Reading a minibinder interface, edit by edit

The target is a predicted DNA-binding protein from Deinococcus, or possibly one domain of it. Its binding site is mostly helical and mixes positively charged side chains with small nonpolar patches.

Target sequence: MMTELPKLGTPARHALSELGITCLEDLTRFSRAQIGNLHGVGPRTMSLLQAALSARGLSFQTAEAQVNAAKAKKAERNKP

Starting minibinder, 72 residues: SEEIEALRREIRELMREAMIVREMYERDQRNGGEHEEERLSREEFMEMMRNYYNNILNLRRRLAAAEAAAAQ

Predicted structure:
Amino acid sequence: MMTELPKLGTPARHALSELGITCLEDLTRFSRAQIGNLHGVGPRTMSLLQAALSARGLSFQTAEAQVNAAKAKKAERNKP
Amino acid sequence: SEEIEALRREIRELMREAMIVREMYERDQRNGGEHEEERLSREEFMEMMRNYYNNILNLRRRLAAAEAAAAQ
């Protein structure tokens, strides 16, 4: 199911759209650092996104998930 | 202010995440990793840490500027 993103300023909306983020659930594929580093996404936008995620029991990709994803990508690259 | 608090929160969260990545890497190194391909390389780990600390540094600069502006 898709949950609409909160109302964001135009720069933030464009930045998220560039990554293919169109719903709240899409954010769970990205770390806090990745989203917060986007041009047009500042600390206030991050606060809005975090609040929306928390309200739905969702979160940005966790540090553990980031490490595990990097391990999986490394294993994929090393296969014959 | 709301901006200052948002900056402080973001810095705190990034520092926490960086610590978790470091702890996972160090744990894997201590256990020897049953398979080399199941561990982050040193280069991958250092890149992740560099990204965290660069983001934190930039936010600290913004925080200092915001605090200076609020003091006027």
């Amino acid at each position: 199911m898709m949950t609409e993103l909160p109302k964001l300023g135009t720069p933030a909306r464009h930045a998220l759209s560039e990554l293919g983020i169109t719903c709240l659930e899409d954010l769970t594929r990205f770390s806090r650092a990745q989203i917060g580093n986007l041009h047009g996404v500042g600390p206030r936008t991050m606060s809005l996104l975090q609040a929306a995620l928390s309200a739905r029991g969702l979160s940005f990709q966790t540090a553990e998930a980031q490490v595990n994803a990097a391990k999986a990508k490394k294993a994929e690259r090393n296969k014959p | 202010s709301e901006e200052i608090e948002a900056l402080r929160r973001e810095i705190r969260e990034l520092m926490r995440e960086a610590m978790i990545v470091r702890e996972m890497y160090e744990r894997d190194q201590r256990n020897g990793g049953e398979h080399e391909e199941e561990r982050l390389s040193r280069e991958e780990f250092m890149e992740m840490m560099r990204n965290y600390y660069n983001n934190i540094l930039n936010l600290r600069r913004r925080l200092a500027a915001a605090e200076a502006a609020a003091a006027q």

The binder meets this site with two helices and the loop between them. Every structure and outcome here is computed, and none is measured. Each step edits the template, meaning the best binder so far, beginning with the starting design. Residues belong to the binder unless marked as the target's.

Problem: M24R/E38D changes Met24 in helix 1, which rests on target Glu64 and Val67, and loop residue Glu38, which grazes target Lys71. Should this variant bind worse than the template?

Solution: Yes, it is predicted to bind far worse, with no reliable placement on the target. Arginine may be repelled by target Lys71, though either edit could be responsible.

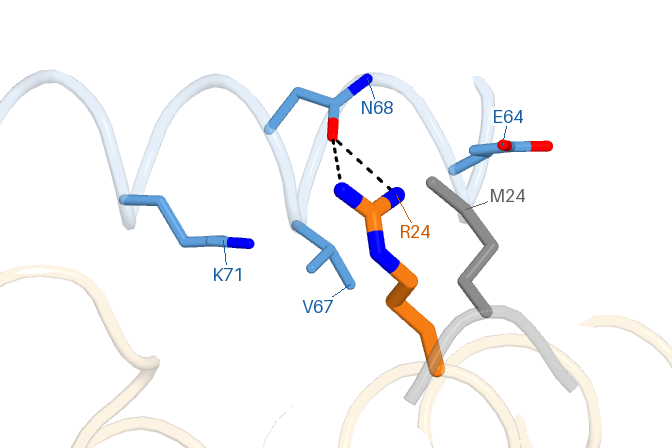
M24R, with the old side chain gray, the new one orange, and target Glu64, Val67 and Lys71 blue. Each close-up shows one of several predicted models, with close polar atoms joined by dashes; some don't hold up in repeat predictions, and the text doesn't count them.

Problem: E10D/L40W shortens Glu10 in helix 1, which salt-bridges target Arg32 and touches target Met46. It also enlarges loop residue Leu40, which skims target Val67, Ala70, Lys71 and Lys74. Is this an improvement or a liability?

Solution: It is a large predicted liability, leaving the binding mode uncertain. Aspartate keeps the charge but may fall short of the arginine.

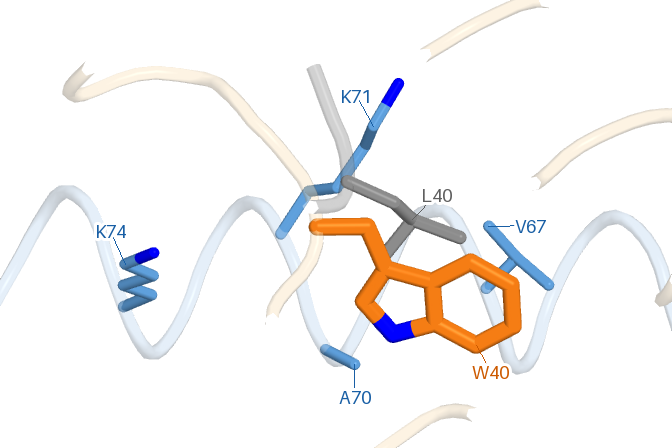
L40W beside target Val67, Ala70, Lys71 and Lys74.

Problem: D28S/L40F replaces Asp28 in helix 1, the salt-bridge partner of target Lys71, and the lightly engaged Leu40. Is predicted binding stronger or weaker?

Solution: Much weaker, and no convincing complex emerges. Serine cannot supply the charge pair, and phenylalanine may crowd the loop.

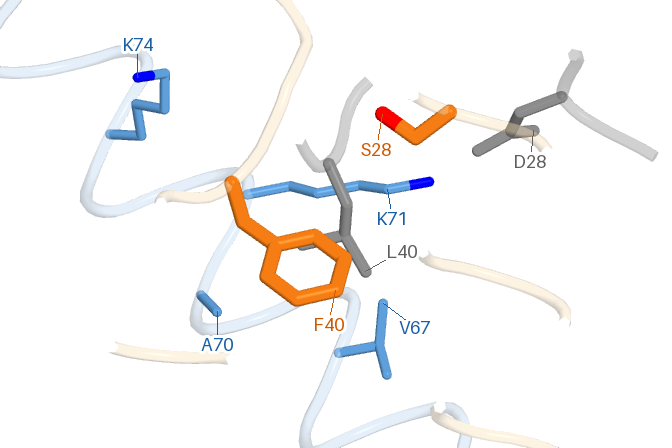
D28S/L40F near target Val67, Ala70 and Lys71.

Problem: E17Y/M48L alters Glu17 in helix 1, against target Ala63, and Met48 in helix 2, against target Gln66 and Val67. Should binding be worse?

Solution: Yes, far worse in the prediction, with no dependable pose. A bulky ring or a branched leucine may fit poorly where flexible side chains sit.

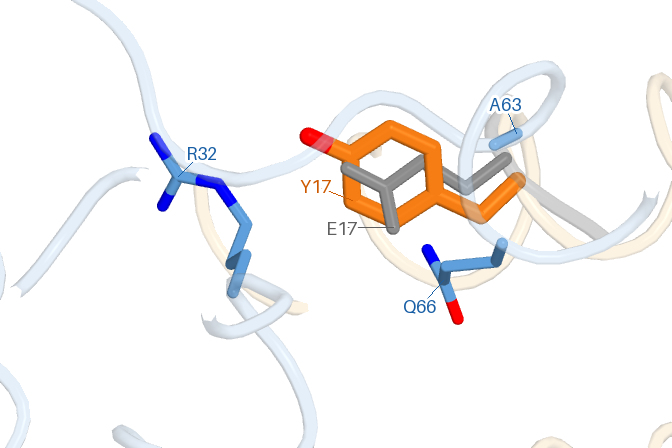
E17Y, overlaid on the template's pose, near target Arg32, Ala63 and Gln66.

Problem: L14S/E17Y pairs the same tyrosine with an edit at Leu14, which lies in helix 1 against target Arg32 and Ala33. Does this help or hurt?

Solution: It hurts predicted binding greatly, and the binder's position is unresolved. Tyrosine is again a suspect, but serine also gives up leucine's nonpolar surface.

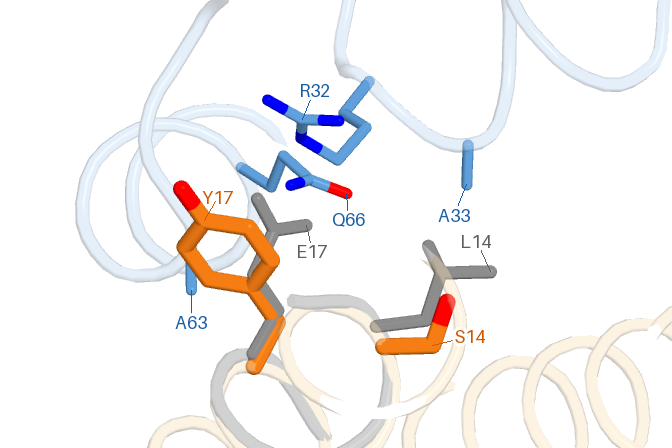
L14S/E17Y, overlaid on the template's pose, near target Arg32, Ala33 and Ala63.

Problem: E17S/L40F shrinks the side chain touching target Ala63 and puts a ring where Leu40 brushes the target. Stronger or weaker?

Solution: Predicted binding is much weaker, with no trustworthy contacts to inspect. L40F has now appeared in two poor variants, though never alone.

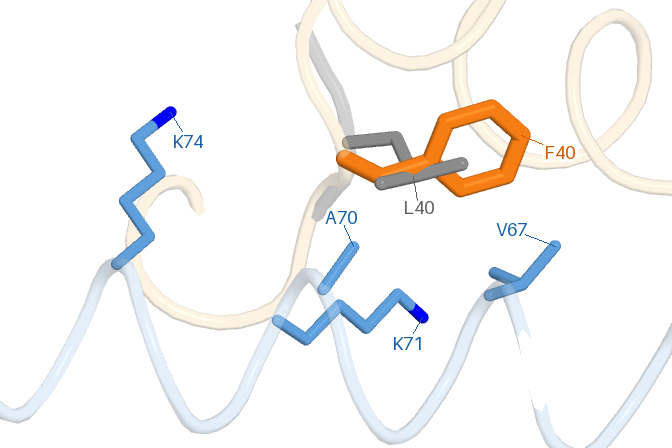
L40F among target Val67, Ala70, Lys71 and Lys74.

Problem: M24E/E44D makes the residue on target Glu64 and Val67 acidic and shortens Glu44 in helix 2, which salt-bridges target Arg77. Should we expect worse binding?

Solution: No, predicted binding is about the same, and the template stays. Asp44 keeps the bridge, while Glu24 leaves target Val67 and sits against the like-charged target Glu64. Val21 replaces Glu17 on target Ala63, and Ala6 and Arg62 leave target Pro43. Methionine seems dispensable here, perhaps because a generally positive site tolerates another acid.

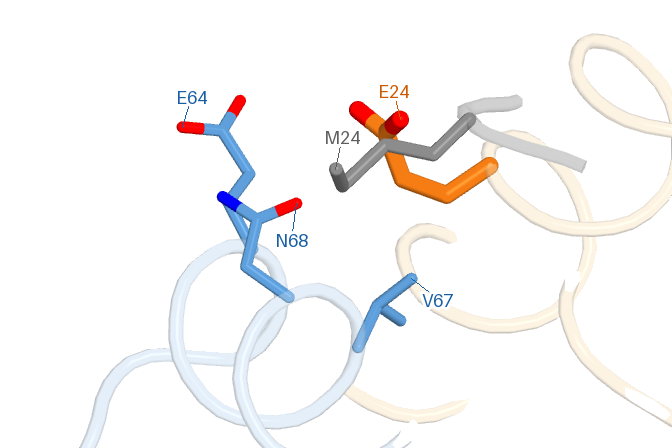
M24E beside target Glu64, Val67 and Asn68.

Problem: A6H/E36D enlarges Ala6 in helix 1, which touches target Pro43, and shortens loop residue Glu36, which just reaches target Lys74. Improvement or liability?

Solution: A severe predicted liability, without a settled pose. Histidine may need more room than the proline leaves, although the loop edit could also matter.

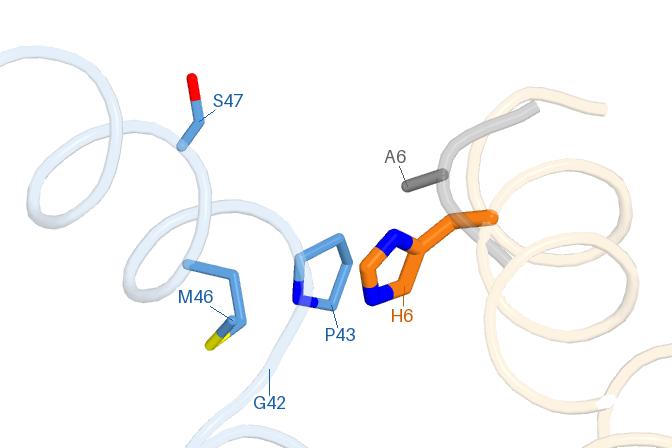
A6H near target Gly42, Pro43, Met46 and Ser47.

Problem: L14Q/M24N puts amides in place of Leu14, on target Arg32 and Ala33, and Met24, on target Glu64 and Val67. Which word fits, stronger or weaker?

Solution: Weaker, by a wide predicted margin, and no clear complex forms. Since position 24 has tolerated a polar residue, suspicion leans toward the loss of leucine.

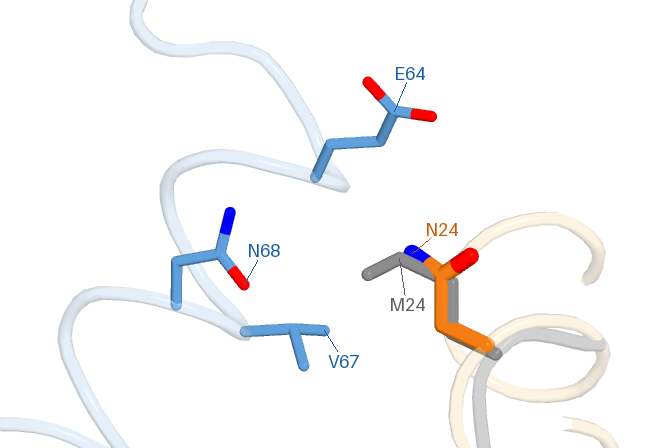
M24N, overlaid on the template's pose, near target Glu64, Val67 and Asn68.

Problem: L40W/S41E changes two loop residues with only glancing contacts, Ser41's being with target Lys74. Should this bind worse than the template?

Solution: Yes, it is predicted to bind worse. Trp40 rests on target Val67, and Glu41 touches target Lys74 and pairs with target Arg77. However, Ala6, Arg9 and Glu10 lose target Pro43, Ser47 and Met46, respectively. Gains at the loop may tilt helix 1 away.

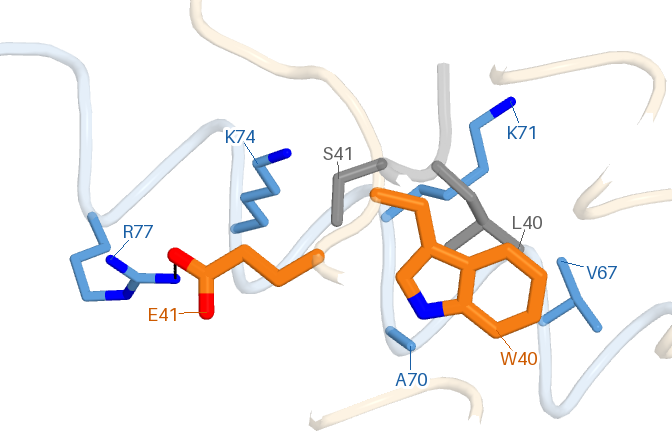
L40W/S41E beside target Val67, Lys74 and Arg77.

Problem: R39K/E44D changes loop residue Arg39, which has a backbone hydrogen bond with target Lys74, and Glu44, the partner of target Arg77. Does this help or hurt?

Solution: It improves predicted binding and becomes the template. Lys39 keeps the backbone bond, and Asp44 trades the bridge for contact with target Ala70. Glu17 gains a salt bridge to target Arg32, while Glu36 and Asn51 gain backbone hydrogen bonds with target Lys74 and Asn37. Ala6 and Arg9 lose target Pro43 and Ser47.

The binder seems to settle differently. E44D was part of a neutral pair earlier, so the benefit may come from Lys39 or from the combination.

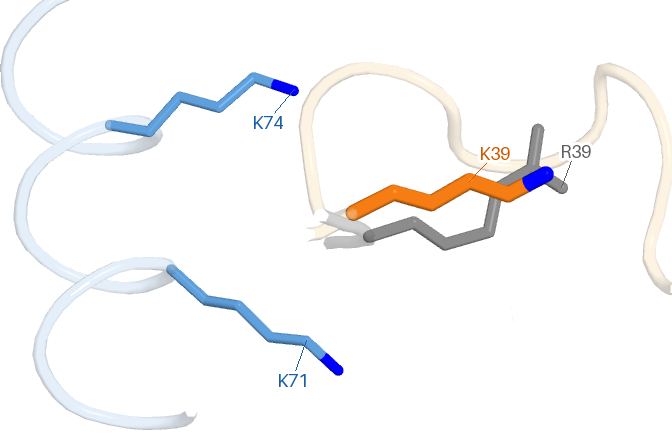
R39K near target Lys71 and Lys74.

Problem: E17Q/N55T neutralizes Glu17, now bridging target Arg32. It also replaces Asn55 in helix 2, which touches target Gly36 and hydrogen-bonds with target Ala33 and Asn37. Stronger or weaker?

Solution: Weaker, in the prediction. Gln17 keeps target Ala63 but loses the arginine. Thr55 keeps the bond to target Ala33, but positions 51 and 55 lose their backbone bonds with target Asn37. These losses probably outweigh a new backbone bond between Glu38 and target Lys71.

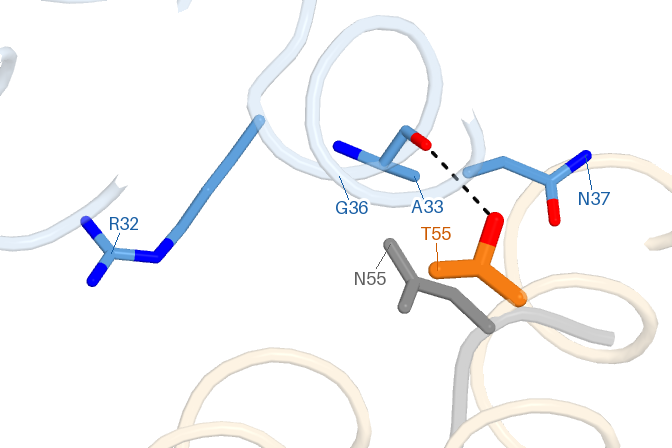
N55T beside target Ala33, Gly36 and Asn37.

Problem: D44E/M48L restores glutamate where Asp44 touches target Ala70 and replaces Met48, on target Gln66 and Val67. Should binding be worse?

Solution: Yes, it is computed to be worse. Glu44 regains target Arg77, Arg9 regains target Ser47, and Leu40 meets target Ala70, but Leu48 loses target Val67. Methionine's reach may matter more than an exposed salt bridge.

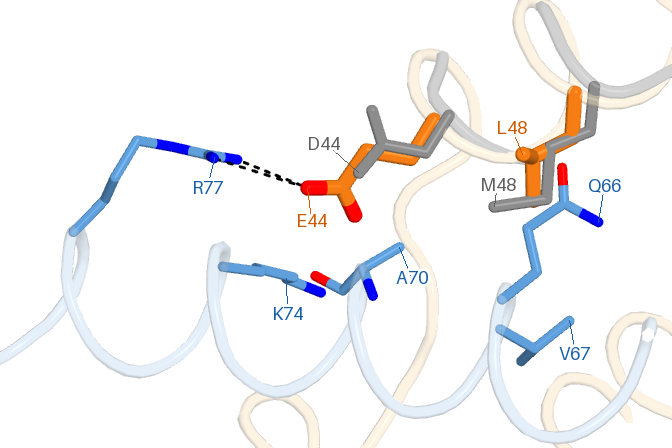
D44E/M48L near target Gln66, Val67, Ala70 and Arg77.

Problem: D28N/Y52F removes the charge facing target Lys71 and the hydroxyl of Tyr52, a helix 2 residue that touches target Ala33 and hydrogen-bonds to target Gln66. Improvement or liability?

Solution: A large predicted liability, with no credible pose. Both edits roughly preserve shape, which suggests that at least one of these polar interactions matters.

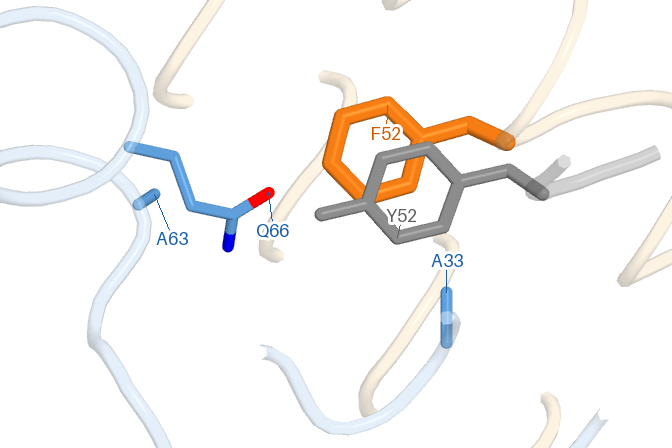
Y52F beside target Ala33, Ala63 and Gln66.

Problem: L40F/N51F puts rings at Leu40, now nestled against target Val67 and Lys71, and Asn51 in helix 2, backbone-bonded with target Asn37. Stronger or weaker?

Solution: Far weaker, by prediction, and the placement is uncertain. Crowding at position 40 would fit every aromatic tried there, though each came with another edit.

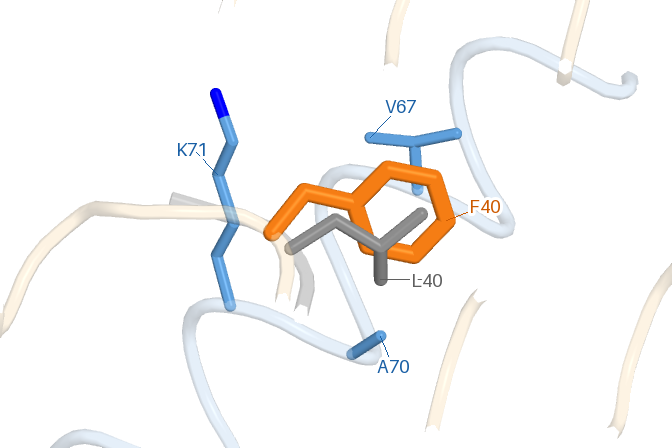
L40F beside target Val67, Ala70 and Lys71.

Problem: D28S/D44W replaces the aspartates that pair with target Lys71 and touch target Ala70. Should this variant bind worse?

Solution: Yes, predicted binding is far worse, with no well-defined complex. Every removal of Asp28's charge has accompanied a large loss, although tryptophan may also be too bulky.

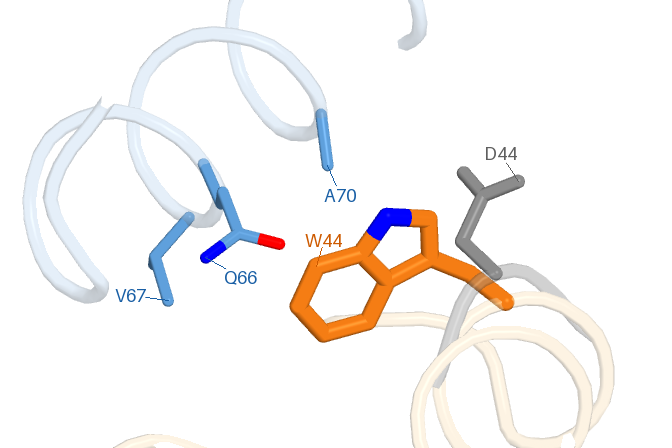
D44W near target Gln66, Val67 and Ala70.

Problem: E10R/D44E reverses the charge of Glu10, paired with target Arg32, and lengthens Asp44, on target Ala70. Does this help or hurt?

Solution: It sharply hurts predicted binding, leaving no reliable pose. Other designs dock with Glu44, so repulsion between Arg10 and target Arg32 is the likelier cause.

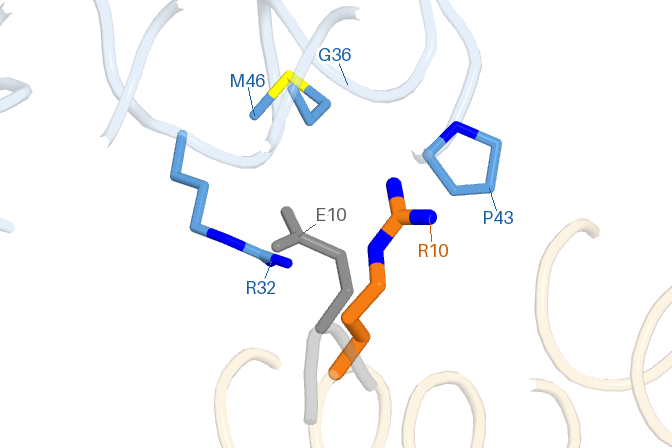
E10R near target Arg32, Pro43 and Met46.

Problem: N51A/N54R changes two helix 2 asparagines beside target Asn37: Asn51 has a backbone hydrogen bond with it, and Asn54 only brushes it. Stronger or weaker?

Solution: Stronger, in the prediction, and both edits join the template. Ala51 keeps the backbone bond, which apparently needs no amide side chain, and Arg54 lies against target Asn37. Arginine's reach may help, as may alanine's preference for helices, but this step does not separate them.

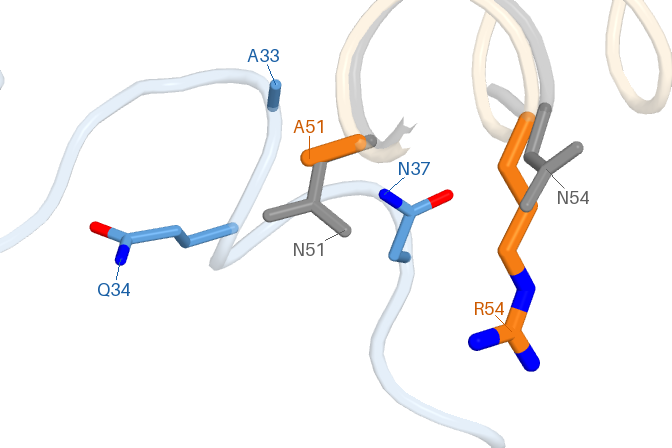
N51A/N54R beside target Ala33, Gln34 and Asn37.

The best design overall carries R39K/E44D/N51A/N54R. It is predicted to bind far better than the start, with a confidently modelled interface.

Final sequence: SEEIEALRREIRELMREAMIVREMYERDQRNGGEHEEEKLSREDFMEMMRAYYRNILNLRRRLAAAEAAAAQ

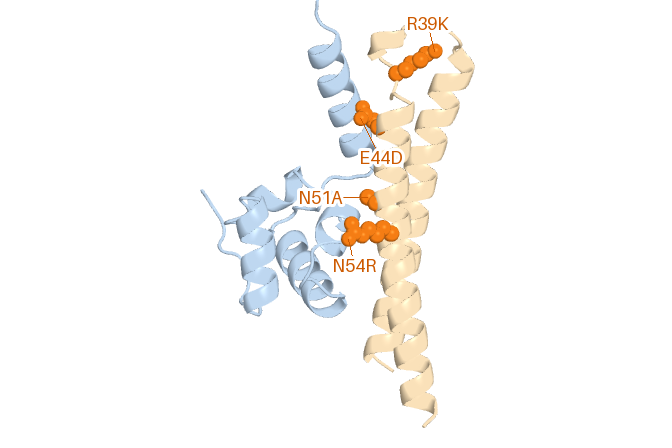
The final complex, with the target pale blue, the binder pale orange, and side chains that differ from the start as orange spheres.

The predictions favor acidic side chains facing this target's positive charges. In the final model, Glu10 and Glu17 pair with target Arg32, Asp28 with target Lys71, and Glu36 with target Lys74. Asp44 both touches target Ala70 and bridges target Arg77.

Between these pairs, the favored design places nonpolar side chains: Leu7 on target Pro43, Leu14 by target Ala33, and Ile20, Val21, Met24, Leu40 and Met48 along the target helix around Ala63 and Val67. Tyr52 and Asn55 supply hydrogen bonds, while a small Ala51 and a long Arg54 sit by target Asn37. The loop, including Lys39, adds backbone bonds with the target's lysines.

The predictions disfavor shortening or reversing Glu10, neutralizing Glu17 or Asp28, making Leu14 polar, putting leucine at position 48, and placing aromatics at position 40. Because the edits all came in pairs, these are inferences from recurring patterns. Overall, the predictions favor keeping the charge pairs and close nonpolar fit together, since a new contact in one place can cost others across the interface.